User: The target is a spore coat protein U domain-containing protein from a Vulcanimicrobiota bacterium, and the binder is a nanobody, numbered sequentially. What surface does it cover?

Target: MHRPLATVLLLTALVVPATARARNVSRFGVNIISCVVNSNGGNLTNGVNLVYYNTHDSAATEVDFRVNYKGQHYLLIDKGTFTRGAQINHNLTNSLTGQPWYGPAPKLCRVERVYLANGTALY

Starting nanobody: QVQLQESGGGLVQAGGSLRLSCVASGRISSDSSLVWFRQAPGKERKFVAAILRGDTFYAESVKGRFTISRDNAKNTVHLQMNSLKPEDTAVYYCHSFNAYTGEQYWGKGTQVTVSS

Computed backbone of the complex, before any changes:
């Protein structure tokens, strides 16, 4: 019968790896909070309202979103200066189709690419 | 299939407070955001507040007046609305959204009316 969880404590005291957090933060460091079809005041729109934030210390200068709507994939690009922790609430339209989007929300909205002000690009 | 049901709406004088609740009929993934939207007559639906894994987010127009919170044991999200203004008058919708799977649910809404 052995005593101490102190041996276990020695292991835990040495390392807290960032990957052990398992917080389901996007691997791009940009988290999507909401992604819904934007009906834009009675005109059908072909895009989404995206609410998201950047977790990087460097500002994000571009975030590319991959959106799956009714089986088709679209790239929606948001450009700006998105500092760490700033909540971004933008309407993004796809420029590739005239097809109107109306409910339901997209099947998937995910970050595809992030460009940081420090020159880093994340895929 | 999960159903969301809002409650706590009503008529209140400007400067007053209301507490909205949204109860889910089943488990919502911990990876899902829980979101309040509102829609005034003739206007598009607008983001109000969200909670995602304990982090809270607010539209600029409600920061400092509204507080979102989640009670995991009761499968409930709340919106505490203080210092209400006539411009807060809308139908308030509860929404859950999972950005990784696309799973989503909407409530049917609860009316909030703020009289001057």
């Amino acid at each position: 019968m052995h005593r101490p969880l102190a041996t276990v404590l020695l292991l835990t005291a040495l390392v807290v790896p960032a990957t052990a957090r398992a917080r389901n933060v996007s691997r791009f460091g940009v988290n999507i909070i909401s992604c819904v079809v934007n009906s834009n005041g009675g005109n059908l729109t072909n895009g989404v309202n995206l609410v998201y934030y950047n977790t990087h210390d460097s500002a994000a200068t571009e975030v590319d979103f991959r959106v799956n709507y009714k089986g088709q994939h679209y790239l929606l690009i948001d450009k700006g200066t998105f500092t760490r922790g700033a909540q971004i609430n933008h309407n993004l339209t796809n420029s590739l189709t005239g097809q109107p989007w109306y409910g339901p929300a997209p099947k998937l909205c995910r970050v595809e690419r992030v460009y940081l002000a420090n020159g880093t690009a994340l895929y | 299939q999960v159903q969301l049901q809002e409650s706590g709406g009503g008529l209140v004088q400007a400067g007053g407070s209301l507490r909205l609740s949204c109860v889910a009929s089943g488990r919502i993934s911990s990876d899902s955001s829980l979101v309040w939207f509102r829609q005034a007559p003739g206007k598009e639906r607008k983001f109000v507040a969200a909670i995602l894994r304990g982090d809270t987010f607010y539209a600029e127009s409600v920061k400092g007046r509204f507080t979102i919170s989640r009670d995991n044991a009761k499968n409930t999200v709340h919106l505490q609305m203080n210092s209400l203004k006539p411009e807060d008058t809308a139908v308030y919708y509860c929404h859950s959204f999972n950005a990784y799977t696309g799973e989503q649910y909407w409530g049917k809404g609860t009316q909030v009316t703020v009289s001057s």

Expert: It covers the target's largely hydrophobic strand from I32 to V36 and nearby residues, including N24, V51, Y53, Q87, A105 and C109. Every structure and binding effect here is computed, not measured.

User: Tell me whether L52->E affects binding.

Expert: It seems to: predicted binding weakens. The binder's L52, in CDR2, only grazes target I32, and the glutamate version has no reliable pose. A charge may be unwelcome beside this hydrophobic strand.

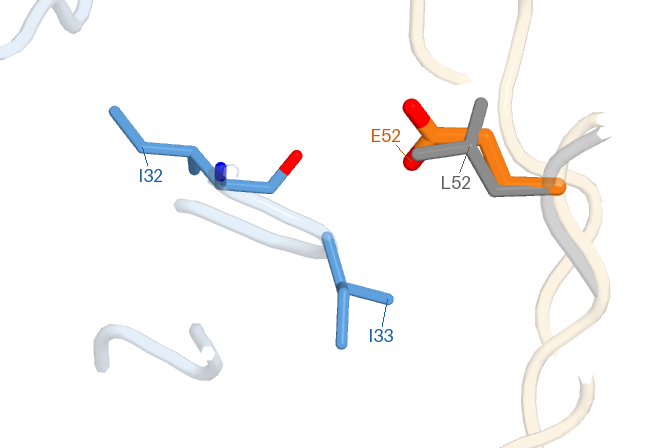
L52->E overlaid on the earlier pose near target I32 and I33, with the old side chain gray, the new orange and target residues blue. These views use one predicted model apiece and draw its polar contacts as dashes; only those that persist from model to model count as bonds in the text.

User: Assess whether Y100->R damages binding.

Expert: It doesn't; modelled binding is about stable. In CDR3, tyrosine brushes target V25, S26 and L108, while arginine brushes only L108, and binder A99 loses its packing on target I32. These contacts apparently matter little here. The mutation is not kept.

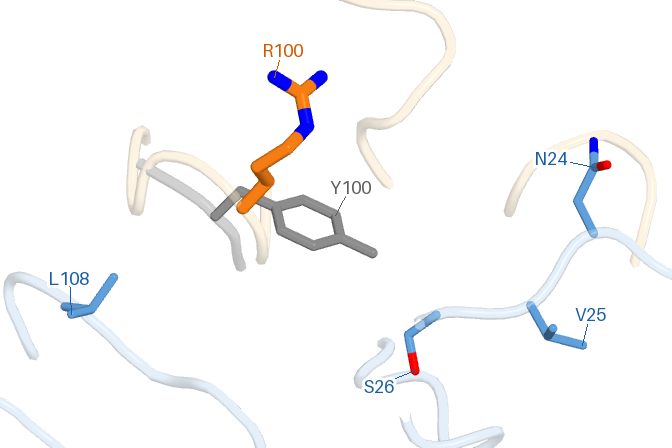
Y100->R with target N24, V25, S26 and L108.

User: Is binding lost with Q104->L?

Expert: Yes, predicted binding declines. This CDR3 glutamine rests against target A105, and leucine leaves the pose uncertain. Leucine's side chain cannot hydrogen bond, so the site may need a polar tip.

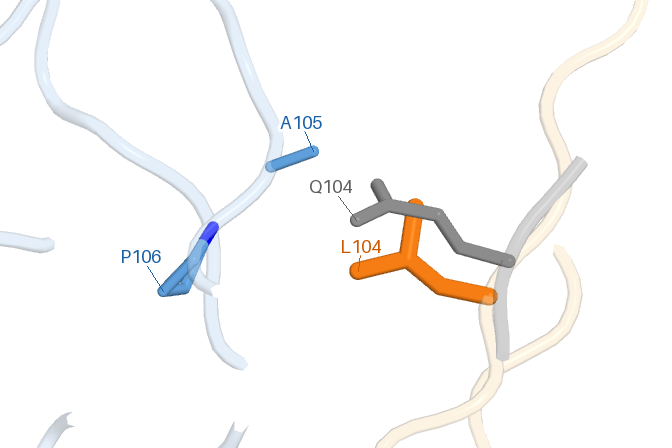
Q104->L with target A105 and P106.

User: Does A50->L affect binding?

Expert: It seems to: computed binding weakens. The CDR2 alanine lightly touches target I33, and no dependable pose emerges with leucine, perhaps for lack of room.

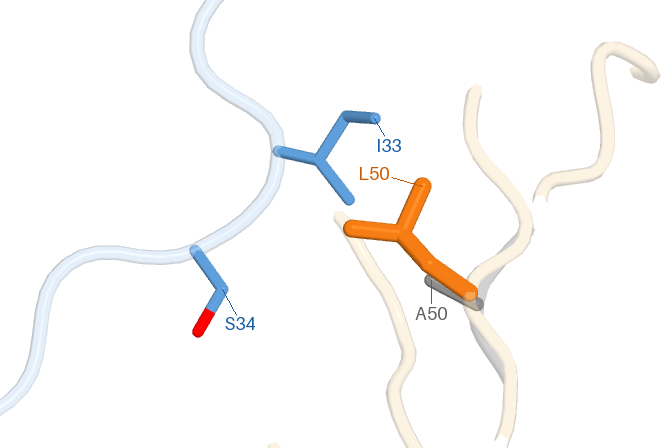
A50->L overlaid on the earlier pose near target I33 and S34.

User: Does A99->I damage binding?

Expert: It does; predicted binding suffers. The CDR3 alanine sits against target I32, while the isoleucine design has no clear placement. Branching close to the backbone may fit poorly here.

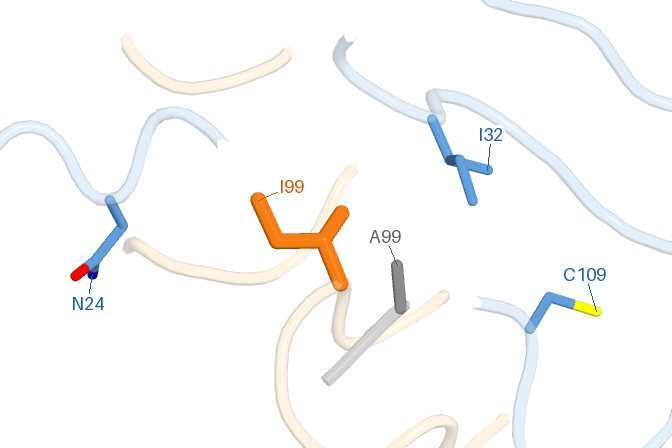
A99->I with target N24, I32 and C109.

User: Is binding lost with R53->Y?

Expert: No, a large gain is predicted. The CDR2 arginine hydrogen bonds to the backbone of target R23 and packs against N24. Tyrosine gives up that bond and lies against target R23 and V25. A neutral ring probably suits this loop better than a positive charge near R23. This becomes the working design.

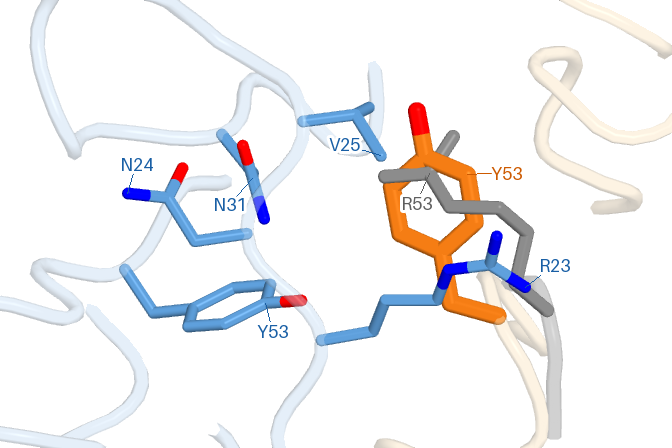
R53->Y with target R23, N24, V25, N31 and Y53.

User: Tell me whether Y100->R + G102->I affects binding.

Expert: It seems to: modelled binding weakens. Binder Y100 now packs against target V25 and S26 and hydrogen bonds to the S26 backbone, whereas arginine holds no lasting contact. Isoleucine presses on target K107 and L108, which the CDR3 glycine only skims. Losing the tyrosine may outweigh that, but neither mutation is tested alone in this background.

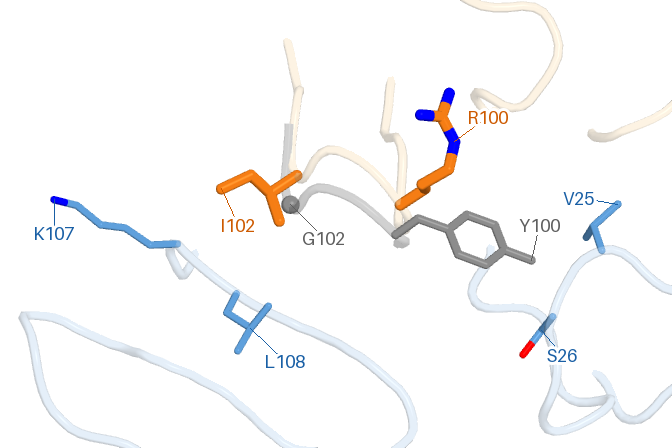
Y100->R + G102->I with target V25, S26, K107 and L108.

User: Assess whether F57->Q damages binding.

Expert: It does; predicted binding suffers badly. The CDR2 phenylalanine packs against target I33, Y53 and Q87, and with glutamine the pose is unresolved. This design appears to rely on the ring's broad contact.

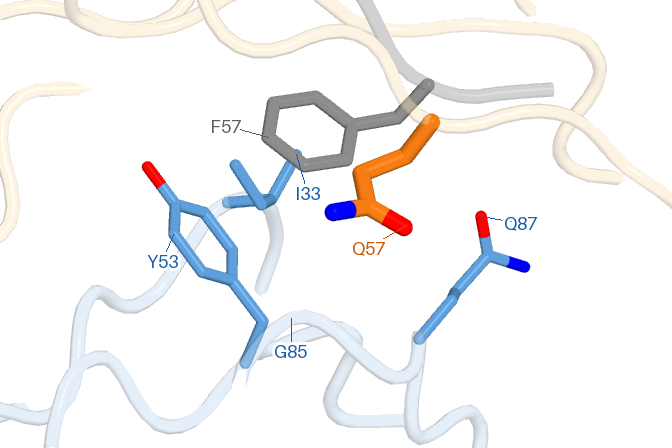
F57->Q with target I33, Y53, G85 and Q87.

User: Is binding lost with A99->Q + G102->F?

Expert: No, computed binding improves greatly. Alanine only grazes target I32, C109 and R110, while glutamine packs against N31 and hydrogen bonds to it and to the I32 backbone. Phenylalanine covers target L108, C109 and R110, where glycine offers almost nothing.

Binder Y53 also gains packing on target N24, and binder Q104 moves its hydrogen bond from the backbone of target P106 to that of C35. Both mutations plausibly help, though their shares are unknown, and both join the working design.

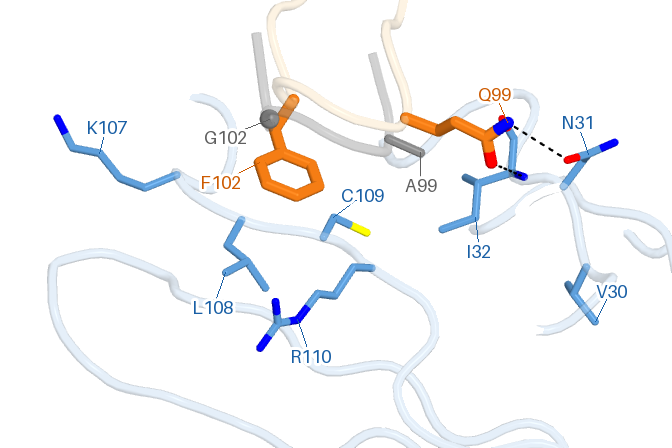
A99->Q + G102->F with target N31, I32, L108, C109 and R110.

User: Does L52->I + F102->M affect binding?

Expert: It seems to: predicted binding weakens sharply. Leucine skims target N31, I32, I33 and Y53, but isoleucine skims only Y53. Methionine packs on target K107, L108 and C109, giving up R110. The pose shifts, with binder F97 gaining target I33 and binder F37 losing target S34. Either mutation could be responsible.

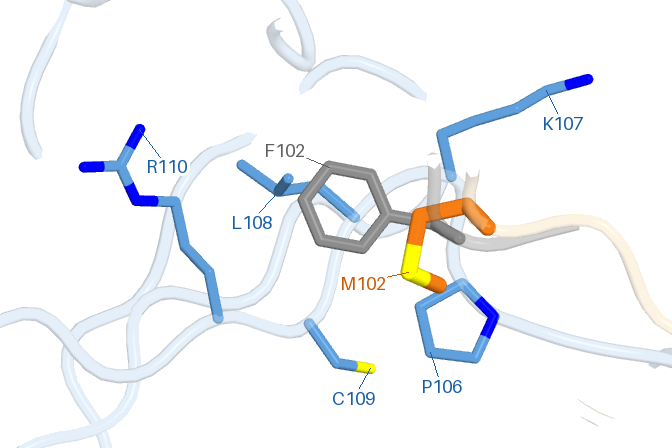
F102->M with target K107, L108, C109 and R110.

User: Does F57->Q damage binding in the current working design?

Expert: It doesn't; modelled binding improves. Glutamine gives up target Y53 but keeps I33 and Q87, adding a hydrogen bond to Q87. Binder R45 gains a hydrogen bond to the backbone of target V37, and binder L52 and Y53 settle against target N31.

The same mutation fared badly before Q99 and F102 were present, so their grip may make the ring dispensable. Q57 is carried forward.

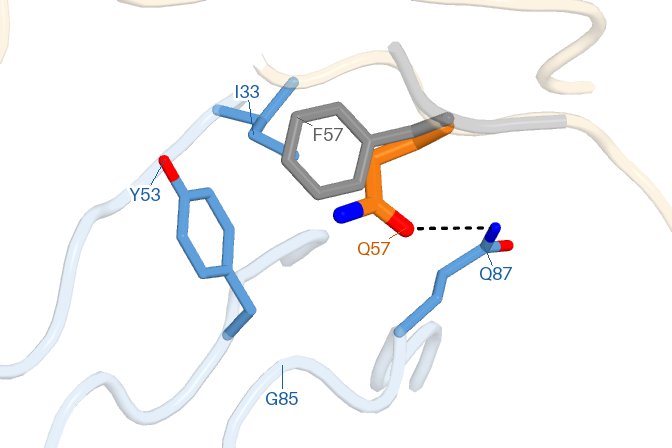
F57->Q with target I33, Y53, G85 and Q87.

User: Is binding lost with Q57->Y?

Expert: Yes, predicted binding declines. Tyrosine regains target Y53 but drops the hydrogen bond to Q87. Binder Q99 and Y100 gain packing on target N31 and R21 respectively, yet framework R45 loses its hold on target V37 and S39. The polar contacts seem worth more than a ring now.

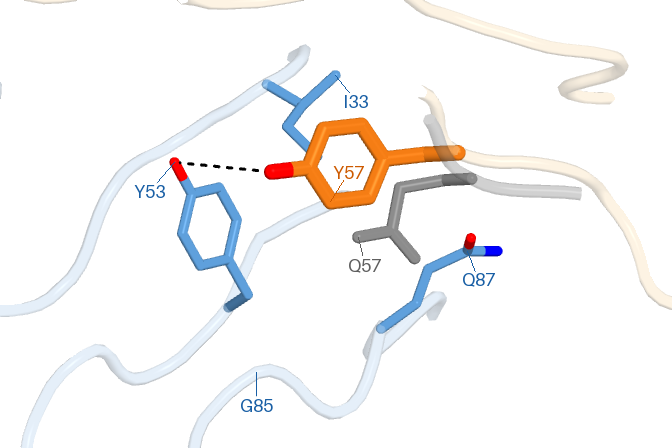
Q57->Y with target I33, Y53, G85 and Q87.

User: Tell me whether Y58->N + Y100->A affects binding.

Expert: It seems to: computed binding falls steeply, with no trustworthy pose. Binder Y58, in CDR2, hydrogen bonds through its backbone to target Q87, and binder Y100 bonds to the backbone of target V25. Asparagine could keep a backbone bond, so the lost rings may be the cause, but their effects cannot be separated.

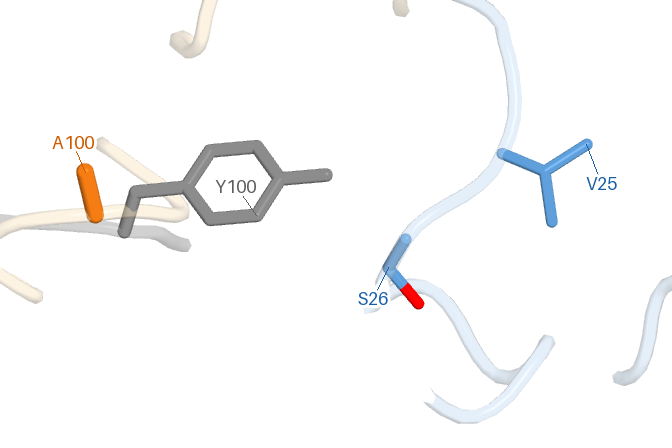
Y100->A with target V25 and S26.

User: Assess whether Q57->D + Y100->A damages binding.

Expert: It does; predicted binding suffers heavily, and the pose is uncertain. Aspartate is shorter than glutamine and charged, so it may miss target Q87 and sit poorly against I33. Alanine again removes the tyrosine that bonds to target V25. Both designs with Y100->A fare badly, which casts suspicion on it without isolating it.

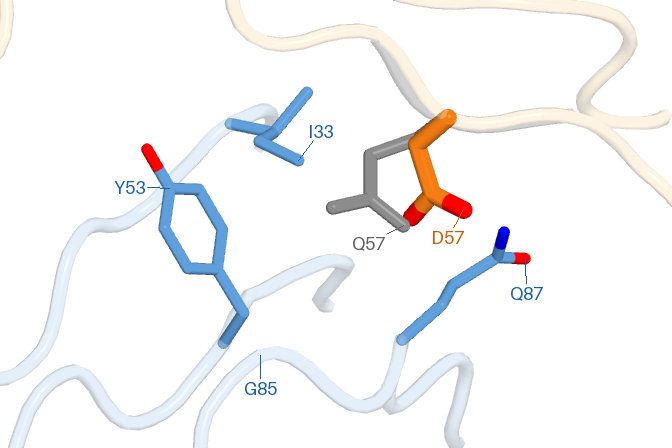
Q57->D overlaid on the earlier pose near target I33, Y53, G85 and Q87.

User: Is binding lost with D31->W?

Expert: Yes, modelled binding declines sharply, and no reliable pose emerges. This CDR1 aspartate has no persistent contact with the target, so the contacts don't explain the result.

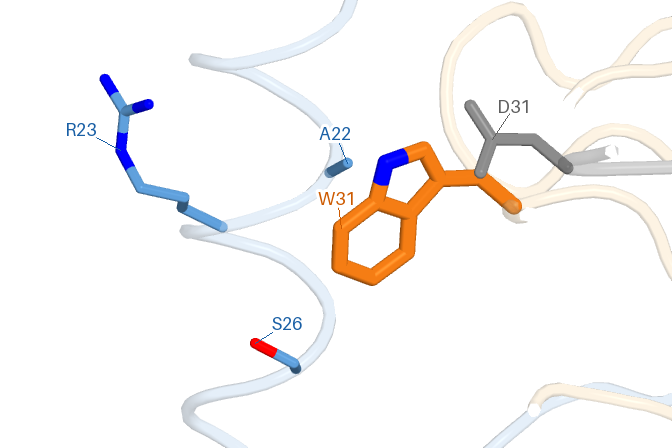
D31->W with target A22, R23 and S26.

User: Does L52->I alone affect binding?

Expert: It seems to: predicted binding is much weaker. Leucine packs on target N31, while isoleucine meets target Y53 instead. Binder F37 loses target V36, and binder D55 loses its packing on target Y53. The two side chains are the same size, so shape probably matters. This mutation might also account for the loss with L52->I + F102->M.

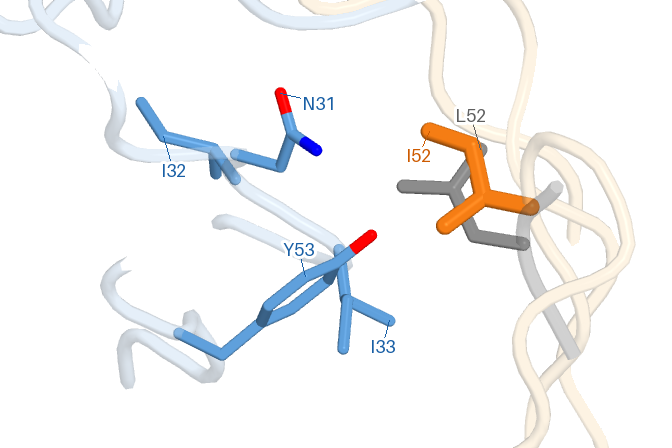
L52->I with target N31, I32, I33 and Y53.

User: Does the binder mutation Y53->K damage binding?

Expert: It does; computed binding suffers greatly. Tyrosine lies against target N24 and N31, whereas lysine finds no stable partner, although binder Y100 gains packing on target V25. As with the original arginine, a flexible positive chain seems a poor substitute for the ring.

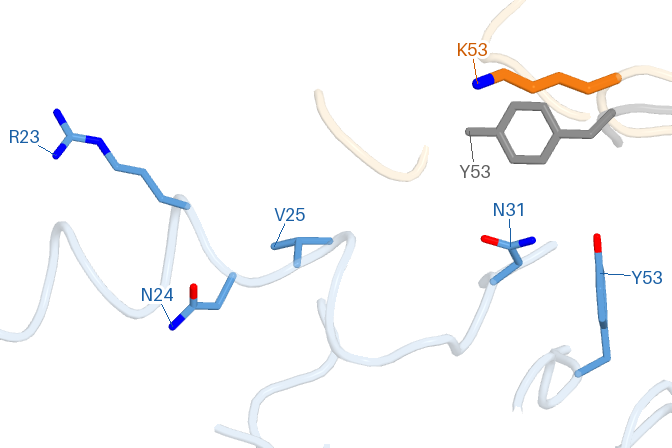
Y53->K with target R23, N24, V25, N31 and Y53.

User: Is binding lost with L52->E + Y58->R?

Expert: Yes, a large decline is predicted, with no settled pose. Charges replace both the leucine against target N31 and the tyrosine whose backbone bonds to target Q87. L52->E is unfavorable alone in the starting design, so it may contribute, while the effect of Y58->R is unknown.

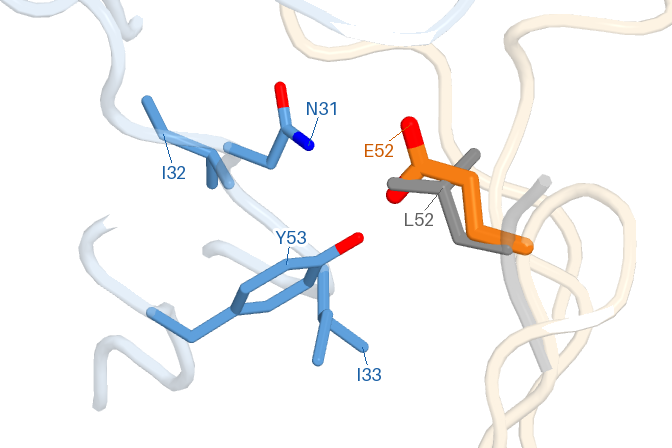
L52->E overlaid on the earlier pose near target N31, I32, I33 and Y53.

User: Which design is best overall, and what does this target want?

Expert: The best carries R53->Y + F57->Q + A99->Q + G102->F. Its interface is confidently modelled, and it is predicted to bind far better than the start.

Final nanobody: QVQLQESGGGLVQAGGSLRLSCVASGRISSDSSLVWFRQAPGKERKFVAAILYGDTQYAESVKGRFTISRDNAKNTVHLQMNSLKPEDTAVYYCHSFNQYTFEQYWGKGTQVTVSS

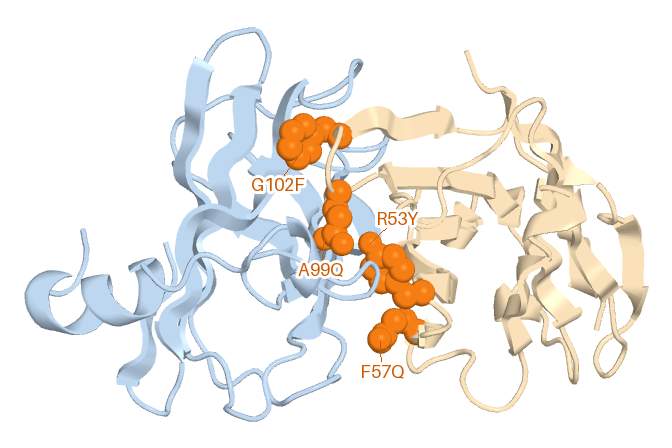
The final complex, with the target pale blue, the binder pale orange and the side chains that differ from the start as orange spheres.

The predictions favor covering the target's I32 to V36 strand with the binder's S33, F37, F97 and W106, with F47 on target V51, though none of these is varied. Around that core, they favor aromatic rings at binder position 53, against target N24 and N31, and at 102, over target K107 to R110. Glutamines supply hydrogen bonds from binder 99 to target N31 and I32, from 104 to C35, and from 57 to Q87. The evidence for 99 and 102 is joint, and glutamine at 57 helps only once they are in place.

They also favor keeping leucine at binder 52, alanine at 50, aspartate at 31 and, less certainly, tyrosines at 58 and 100. They disfavor glutamate or isoleucine at 52, a positive charge at 53, isoleucine at 99, leucine at 50 or 104, and tryptophan at 31.